Target, a DUF4254 domain-containing protein from Mycobacteriales: MTWQDVHARNDIIETVLTRAAANPADPMLFADLPDVDRLFGGLSGVLLALQHRWNVHYEAKLDRVAEDWADPRALWAELAAEQPALRAVLDAWKVPAARRKLHPVAA

Starting binder, a nanobody: QLQLVESGGGLVQAGGSMRLSCAASGFSSNTPMGWHRQAPGKQRELVAKIKGADATYDDSVKGRFTISRDNTKNTVYLQMNSLKVEDTAVYYCAAIVRMPLEVEWYWGQGTQVTVSS

The two are predicted to dock like this:
Amino acid sequence: MTWQDVHARNDIIETVLTRAAANPADPMLFADLPDVDRLFGGLSGVLLALQHRWNVHYEAKLDRVAEDWADPRALWAELAAEQPALRAVLDAWKVPAARRKLHPVAA
Amino acid sequence: QLQLVESGGGLVQAGGSMRLSCAASGFSSNTPMGWHRQAPGKQRELVAKIKGADATYDDSVKGRFTISRDNTKNTVYLQMNSLKVEDTAVYYCAAIVRMPLEVEWYWGQGTQVTVSS
């Protein structure tokens, strides 16, 4: 993948998230995305990339829990509050939310 | 199966010393491990933790307690010196297992430490 392709993929992701921030129910959320079939293999690839972005942030939060011995029970809600547009897109298109299962911290 | 078993607790005079052991069956030597304690009517609090060679202590025990790990025995120790009555608590060994998109805590059953004045 070229550096131009990396930038183009990032532009598509930011476009979708900007539209979702303005209106998460926008019927044009995925409209007019240049070269999306080549860059992502279509809409399903964009959704997988959005899910991957969520997972990267969630993994980072889990790493800090393991490092600091902190309570992980609120991490999902915390990330959803930090990135509401991303969570809203993933929920609206029913991308599996594998991170809703948190093991409780024993007191 | 993954298991933590504490030992070494008991009754000790204030100013004395005691060493707790935690046998960590099934855990890797790089697993973060530590000790918590819970006094009657109080919340469980972190006392000391170790990951590899890096040890961290609660301020209340710094300079008096030492956590160490013997990877050949898969055992974590808590050496407690200059014990005070306020150190009286049940001491729990704990381990954190990090998995993809998940974190899991393991706890031992605890060992009682009683410091008499």

The site is a helical stretch of the target from N55 to D68, mixing acidic and hydrophobic residues, and the following loop with W69 and P72. Binder residues P32, H36, L46, K49, A94, I96 and W105 surround target W69, while R98, L101 and V103 of the binder's CDR3 loop lie along the helix.

All structures and binding changes here are computed predictions, not laboratory measurements. Numbering is sequential along each chain, without an antibody scheme. Each mutant carries edits to the best binder so far, called the working design.

Does K49L+I96P+R98K+L101V disrupt association with the target?

Result: Yes, predicted association is severely disrupted. Binder K49 and I96 normally flank target W69, while binder R98 and L101 hold target E59. The mutant has no reliable placement, and with both areas altered, no single edit can be blamed.

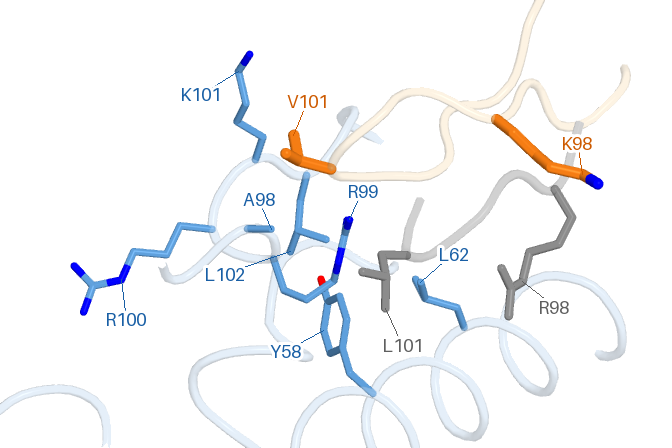
L101V and R98K are laid onto the earlier pose near target Y58 and L62, with old side chains gray, new ones orange and target residues blue. Only one of the repeated predictions is pictured each time, with dashes for its possible hydrogen bonds; a bond that most other predictions lack is treated as absent in the text.

Can R98I be regarded as beneficial for engaging the target?

Result: No, it is predicted to be highly detrimental. The arginine forms salt bridges with target E59 and D63, hydrogen-bonds to the E59 backbone and rests on target L62. Isoleucine offers this acidic patch neither charge nor side-chain hydrogen bonds, which probably explains why no credible complex emerges.

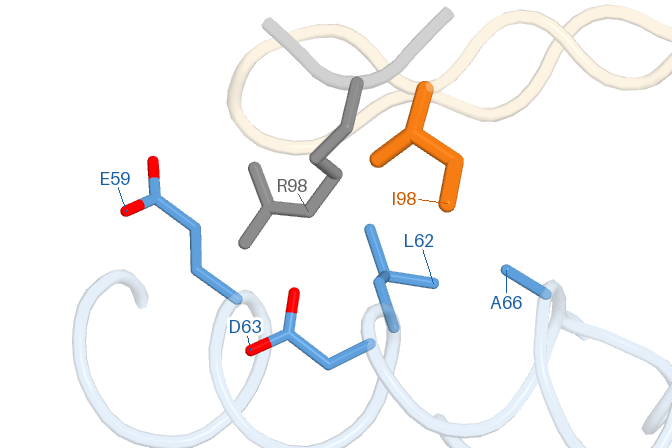
R98I is shown with target E59, L62, D63 and A66.

Is the binder worse than the working design after G34E+K49R+A95L+I96Y?

Result: Yes, it is expected to bind far worse. All four original residues touch target W69, binder G34 and A95 only faintly. Every replacement is larger, so crowding is plausible, though the mutant's position is too uncertain to confirm it.

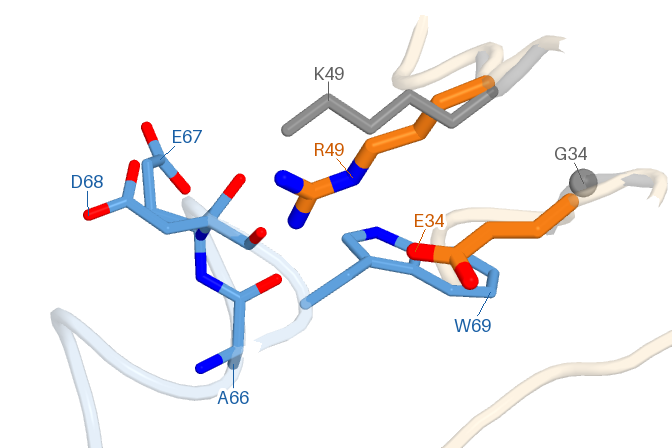
K49R and G34E are laid onto the earlier pose beside target E67 and W69.

Is it true that L101D would leave binding unaffected?

Result: No, predicted binding drops steeply. The leucine lies against target N55 and E59, and its backbone hydrogen-bonds to E59. Aspartate yields no dependable pose, perhaps because it removes that packing and brings a negative charge close to another.

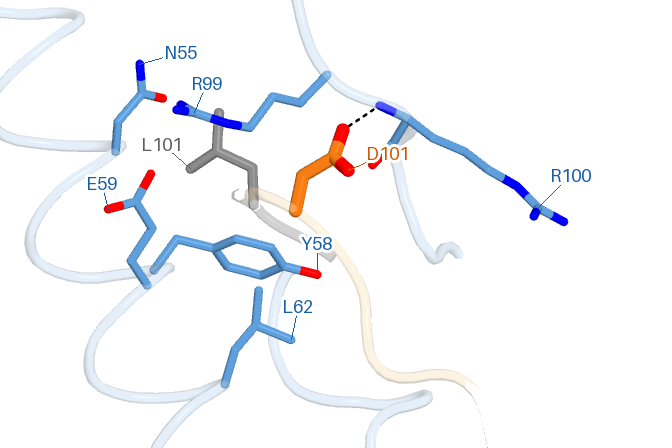
L101D is shown with target N55, Y58, E59 and L62.

Briefly: P100G+V103W and binding?

Result: The pair greatly impairs predicted binding. Binder V103 fits against target L62, V65 and P72, while binder P100 grazes target E59. Tryptophan may be too bulky, or glycine may loosen the loop, but no trustworthy structure is available to decide.

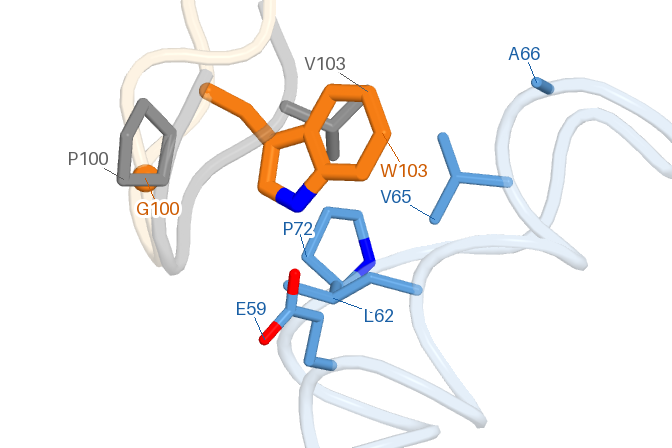
V103W and P100G appear with target E59, L62, V65 and P72.

Does A94Y disrupt association with the target?

Result: Yes, modelled association suffers badly. The small alanine sits against target W69, and the mutant cannot be placed with confidence. A tyrosine ring probably takes up room that the target's tryptophan needs.

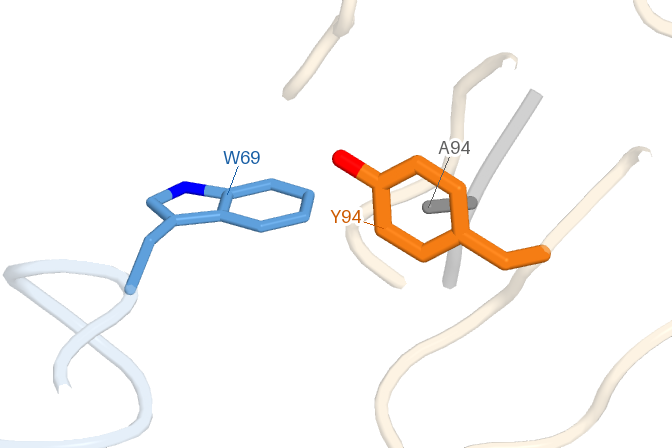
A94Y is shown beside target W69.

Can P100Q+E104L be regarded as beneficial?

Result: No, it is computed to be strongly detrimental. Binder P100 brushes target E59, and binder E104 leans on target H103. The mutant's contacts are unresolved. Losing proline's rigidity could matter, but neither mutant so far changes that position alone.

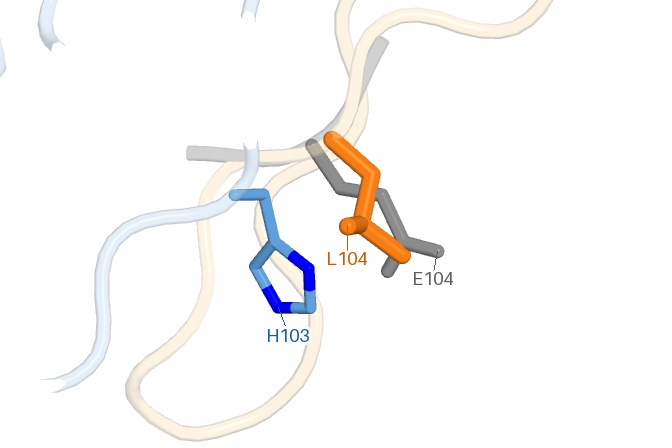
E104L is laid onto the earlier pose next to target H103.

Is the binder worse after E102S?

Result: No, it is predicted to bind better, and E102S joins the working design. The glutamate only skims target L62 and R99, and serine keeps just the light touch on L62. These contacts do not explain the gain.

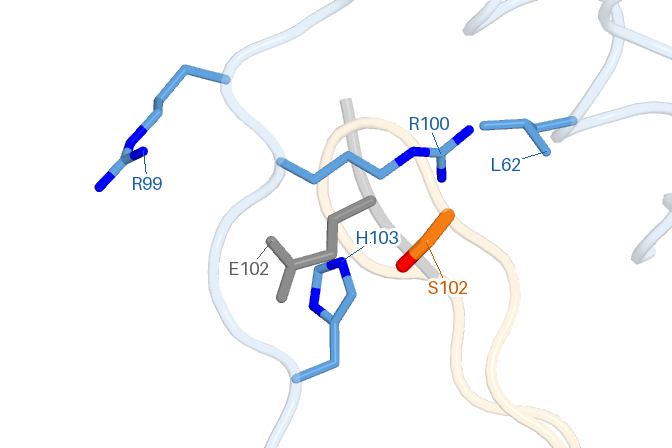
E102S is shown with target L62, R99, R100 and H103.

Would G34S+A94G+P100I+Y106Q leave binding unaffected?

Result: No, expected binding falls sharply. In the working design, G34 and A94 lightly touch target W69, P100 grazes target E59, and Y106 rests on target V105. The mutant has no convincing pose, so the cause cannot be narrowed to one edit.

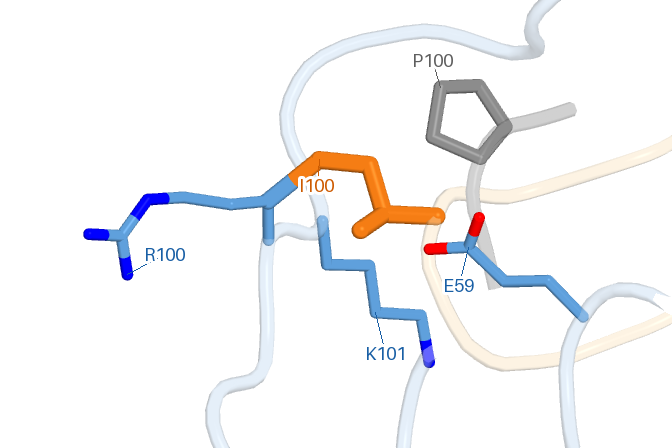
P100I appears with target E59, R100 and K101.

Briefly: P32A+A94V and binding?

Result: The pair impairs predicted binding. Binder position 32 still meets target W69 as alanine, and valine at 94 makes fuller contact with that ring than before. More contact need not mean a better fit, although either edit could be responsible.

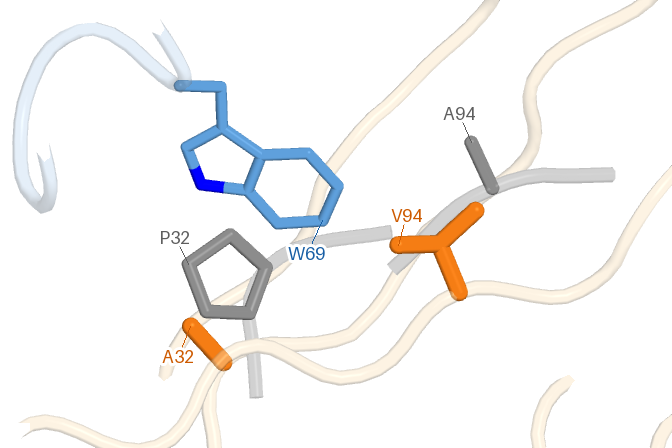
P32A and A94V are shown with target W69.

Does N30D+T31N+T56S+V103L disrupt association?

Result: No, predicted association is promoted, and all four edits are carried forward. In the working design, V103 packs only against target L62, whereas leucine also reaches target V65 and A66. The other positions make no lasting contact before or after. Wider hydrophobic coverage is a reasonable explanation, but V103L is not tested alone.

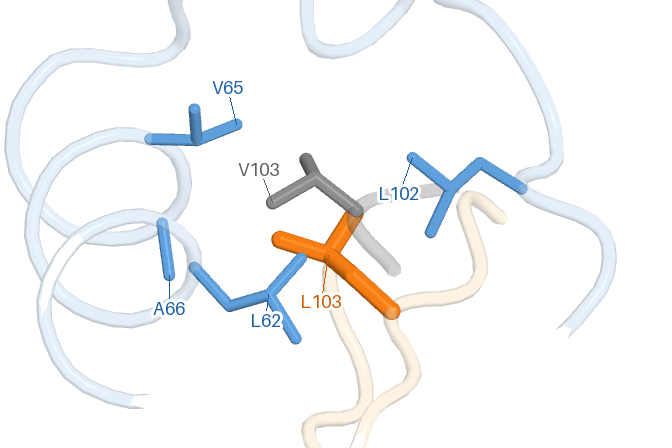
V103L is shown with target L62, V65 and A66.

Can L103V+W105F be regarded as beneficial?

Result: Yes, it is predicted to be beneficial, and this mutant becomes the working design. Binder W105 packs only against target W69, while phenylalanine adds target V65 and P72. The restored valine keeps target L62 and V65 and trades A66 for P72. The two smaller side chains may settle together more snugly where the helix meets the loop, though their contributions cannot be separated.

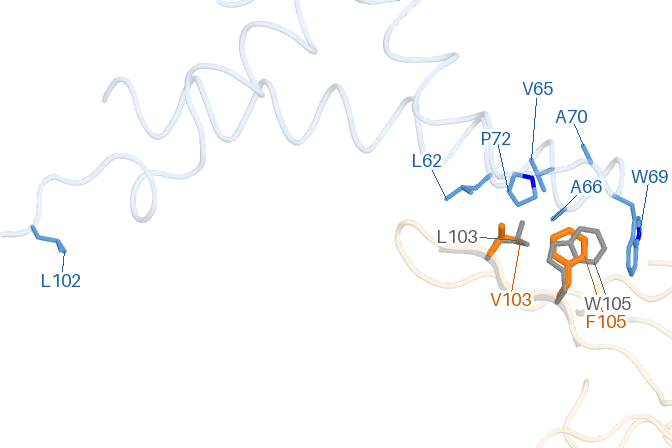
W105F and L103V appear with target L62, V65, W69 and P72.

Is the binder worse after S102Y?

Result: Yes, it is expected to bind worse. Serine scarcely meets target L62, whereas tyrosine lies against target R100, and binder R98 loses its contact with target A66. Since serine outperforms both glutamate and tyrosine, a small side chain may best let this loop settle.

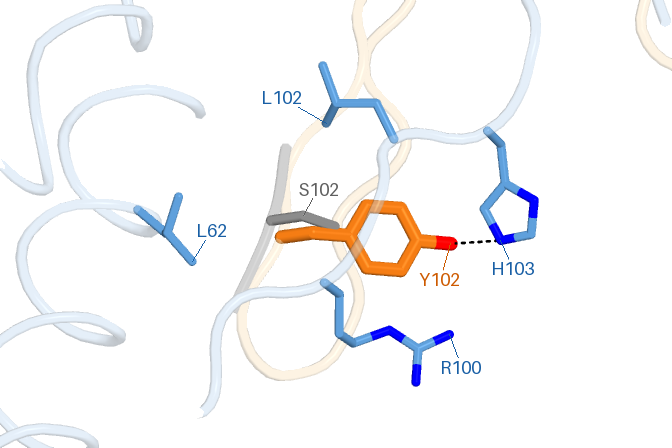
S102Y is shown near target L62 and R100, with the old binder laid onto the new pose.

Is it true that P32Y would leave binding unaffected?

Result: Yes, predicted binding is essentially unaffected, and the working design keeps proline. Tyrosine retains the contact with target W69 and adds target A66 and E67. There seems to be room for a ring here, but the extra contact brings no evident advantage.

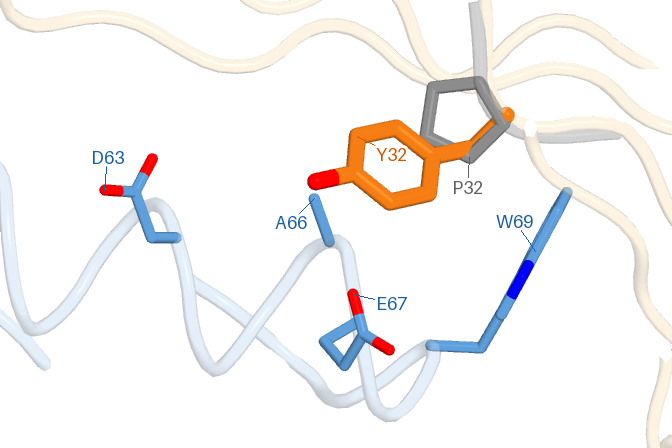
P32Y is shown near target A66, E67 and W69, with the old binder laid onto the new pose.

Briefly: L101I and binding?

Result: It severely impairs modelled binding. Leucine's packing against target N55 and E59 and its backbone hydrogen bond give way to glancing contacts with target Y58, E59 and L62. Binder R98 also loses its salt bridge to target E59 and its contact with A66, and binder V103 leaves target P72. Isoleucine branches closer to the backbone, which may shift the whole loop.

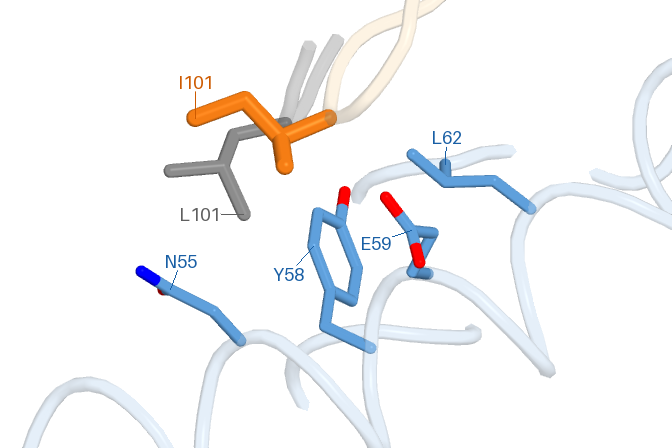
L101I is shown with target N55, Y58, E59 and L62.

Does A95S+L101I disrupt association?

Result: Yes, predicted association is heavily disrupted. Binder position 95 stays in marginal contact with target W69. Isoleucine does pack against target N55 and E59 this time, yet the backbone hydrogen bond is missing, and binder R98 again loses its E59 salt bridge and A66 contact. These repeated losses suggest that leucine helps position the polar interactions.

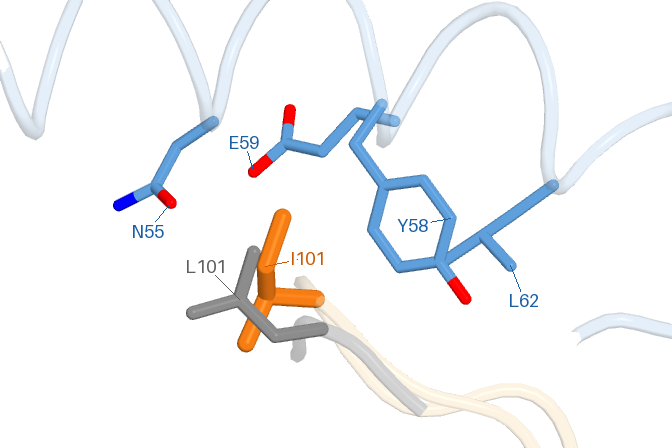
L101I in this double mutant appears with target N55, Y58, E59 and L62.

Can A55T+F105I be regarded as beneficial?

Result: No, it is predicted to be very detrimental. Phenylalanine's packing against target V65, W69 and P72 shrinks to a faint touch on W69. Binder P32 moves from target W69 to A66, and binder R98 loses A66. Binder position 55 has no stable contact either way, so loss of the aromatic ring is the likelier cause, though it is not isolated.

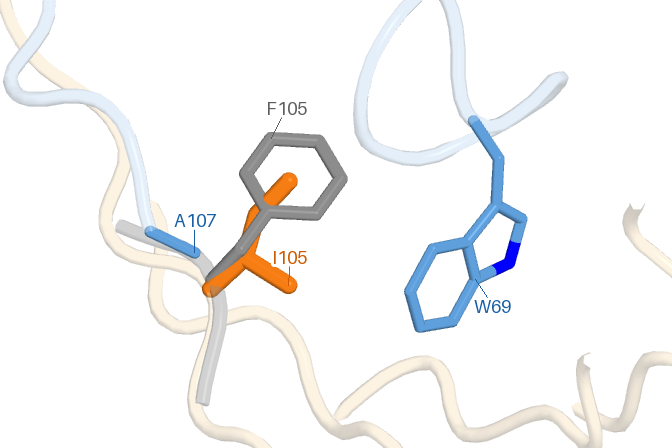
F105I is shown near target W69 and A107, with the old binder laid onto the new pose.

Is the binder worse after G34A+R98S+L101V+S102V?

Result: Yes, it is computed to bind far worse. Binder G34 and S102 make only light contacts, but R98 and L101 hold the helix around target E59. The mutant has no well-defined placement, consistent with earlier losses at 98 and 101, although any of the edits may contribute.

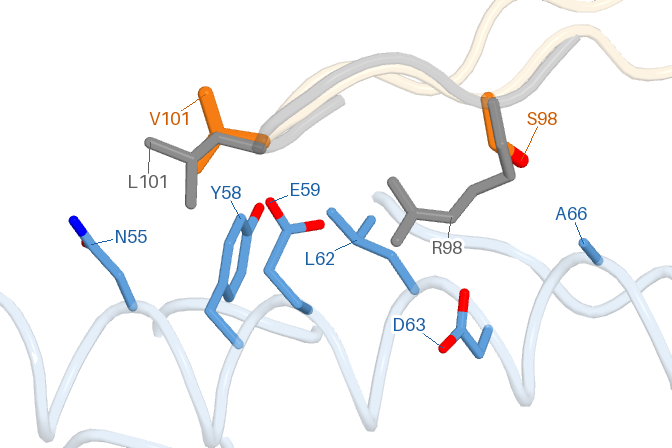
L101V and R98S are laid onto the earlier pose near target N55, E59, L62 and D63.

The best design overall carries N30D+T31N+T56S+E102S+W105F. It is predicted to bind far better than the starting nanobody, and its interface is modelled with confidence.

Its sequence: QLQLVESGGGLVQAGGSMRLSCAASGFSSDNPMGWHRQAPGKQRELVAKIKGADASYDDSVKGRFTISRDNTKNTVYLQMNSLKVEDTAVYYCAAIVRMPLSVEFYWGQGTQVTVSS

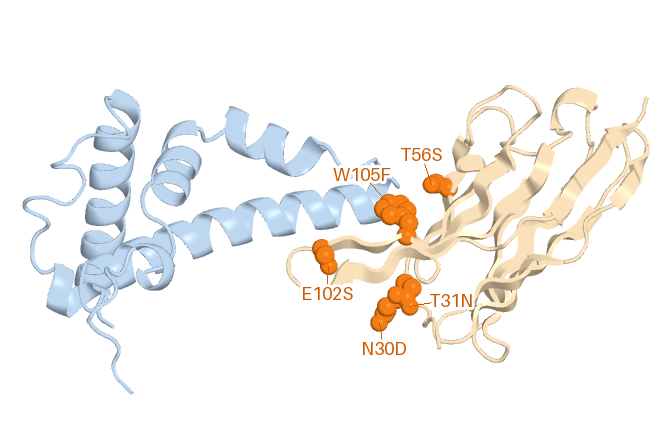
The whole final complex is shown with the target pale blue, the binder pale orange and side chains that differ from the start as orange spheres.

What does this target want from a binder?

The predictions favor a close-fitting pocket for target W69, built from binder P32, H36, L46, K49, A94, I96 and F105, with K49 also hydrogen-bonding to the backbone of target E67. Along the helix, they favor arginine at binder position 98 to pair with target E59 and D63, and leucine at 101 against target N55 and E59. A small serine suits binder position 102, while valine at 103 and an aromatic phenylalanine at 105 together cover target L62, V65 and P72.

They argue against replacing binder R98, putting aspartate or even isoleucine at 101, and placing a bulky ring at 94 or 102. Less certainly, because the edits come in combination, they also disfavor replacing binder P100, enlarging 103 to tryptophan and removing the aromatic ring at 105.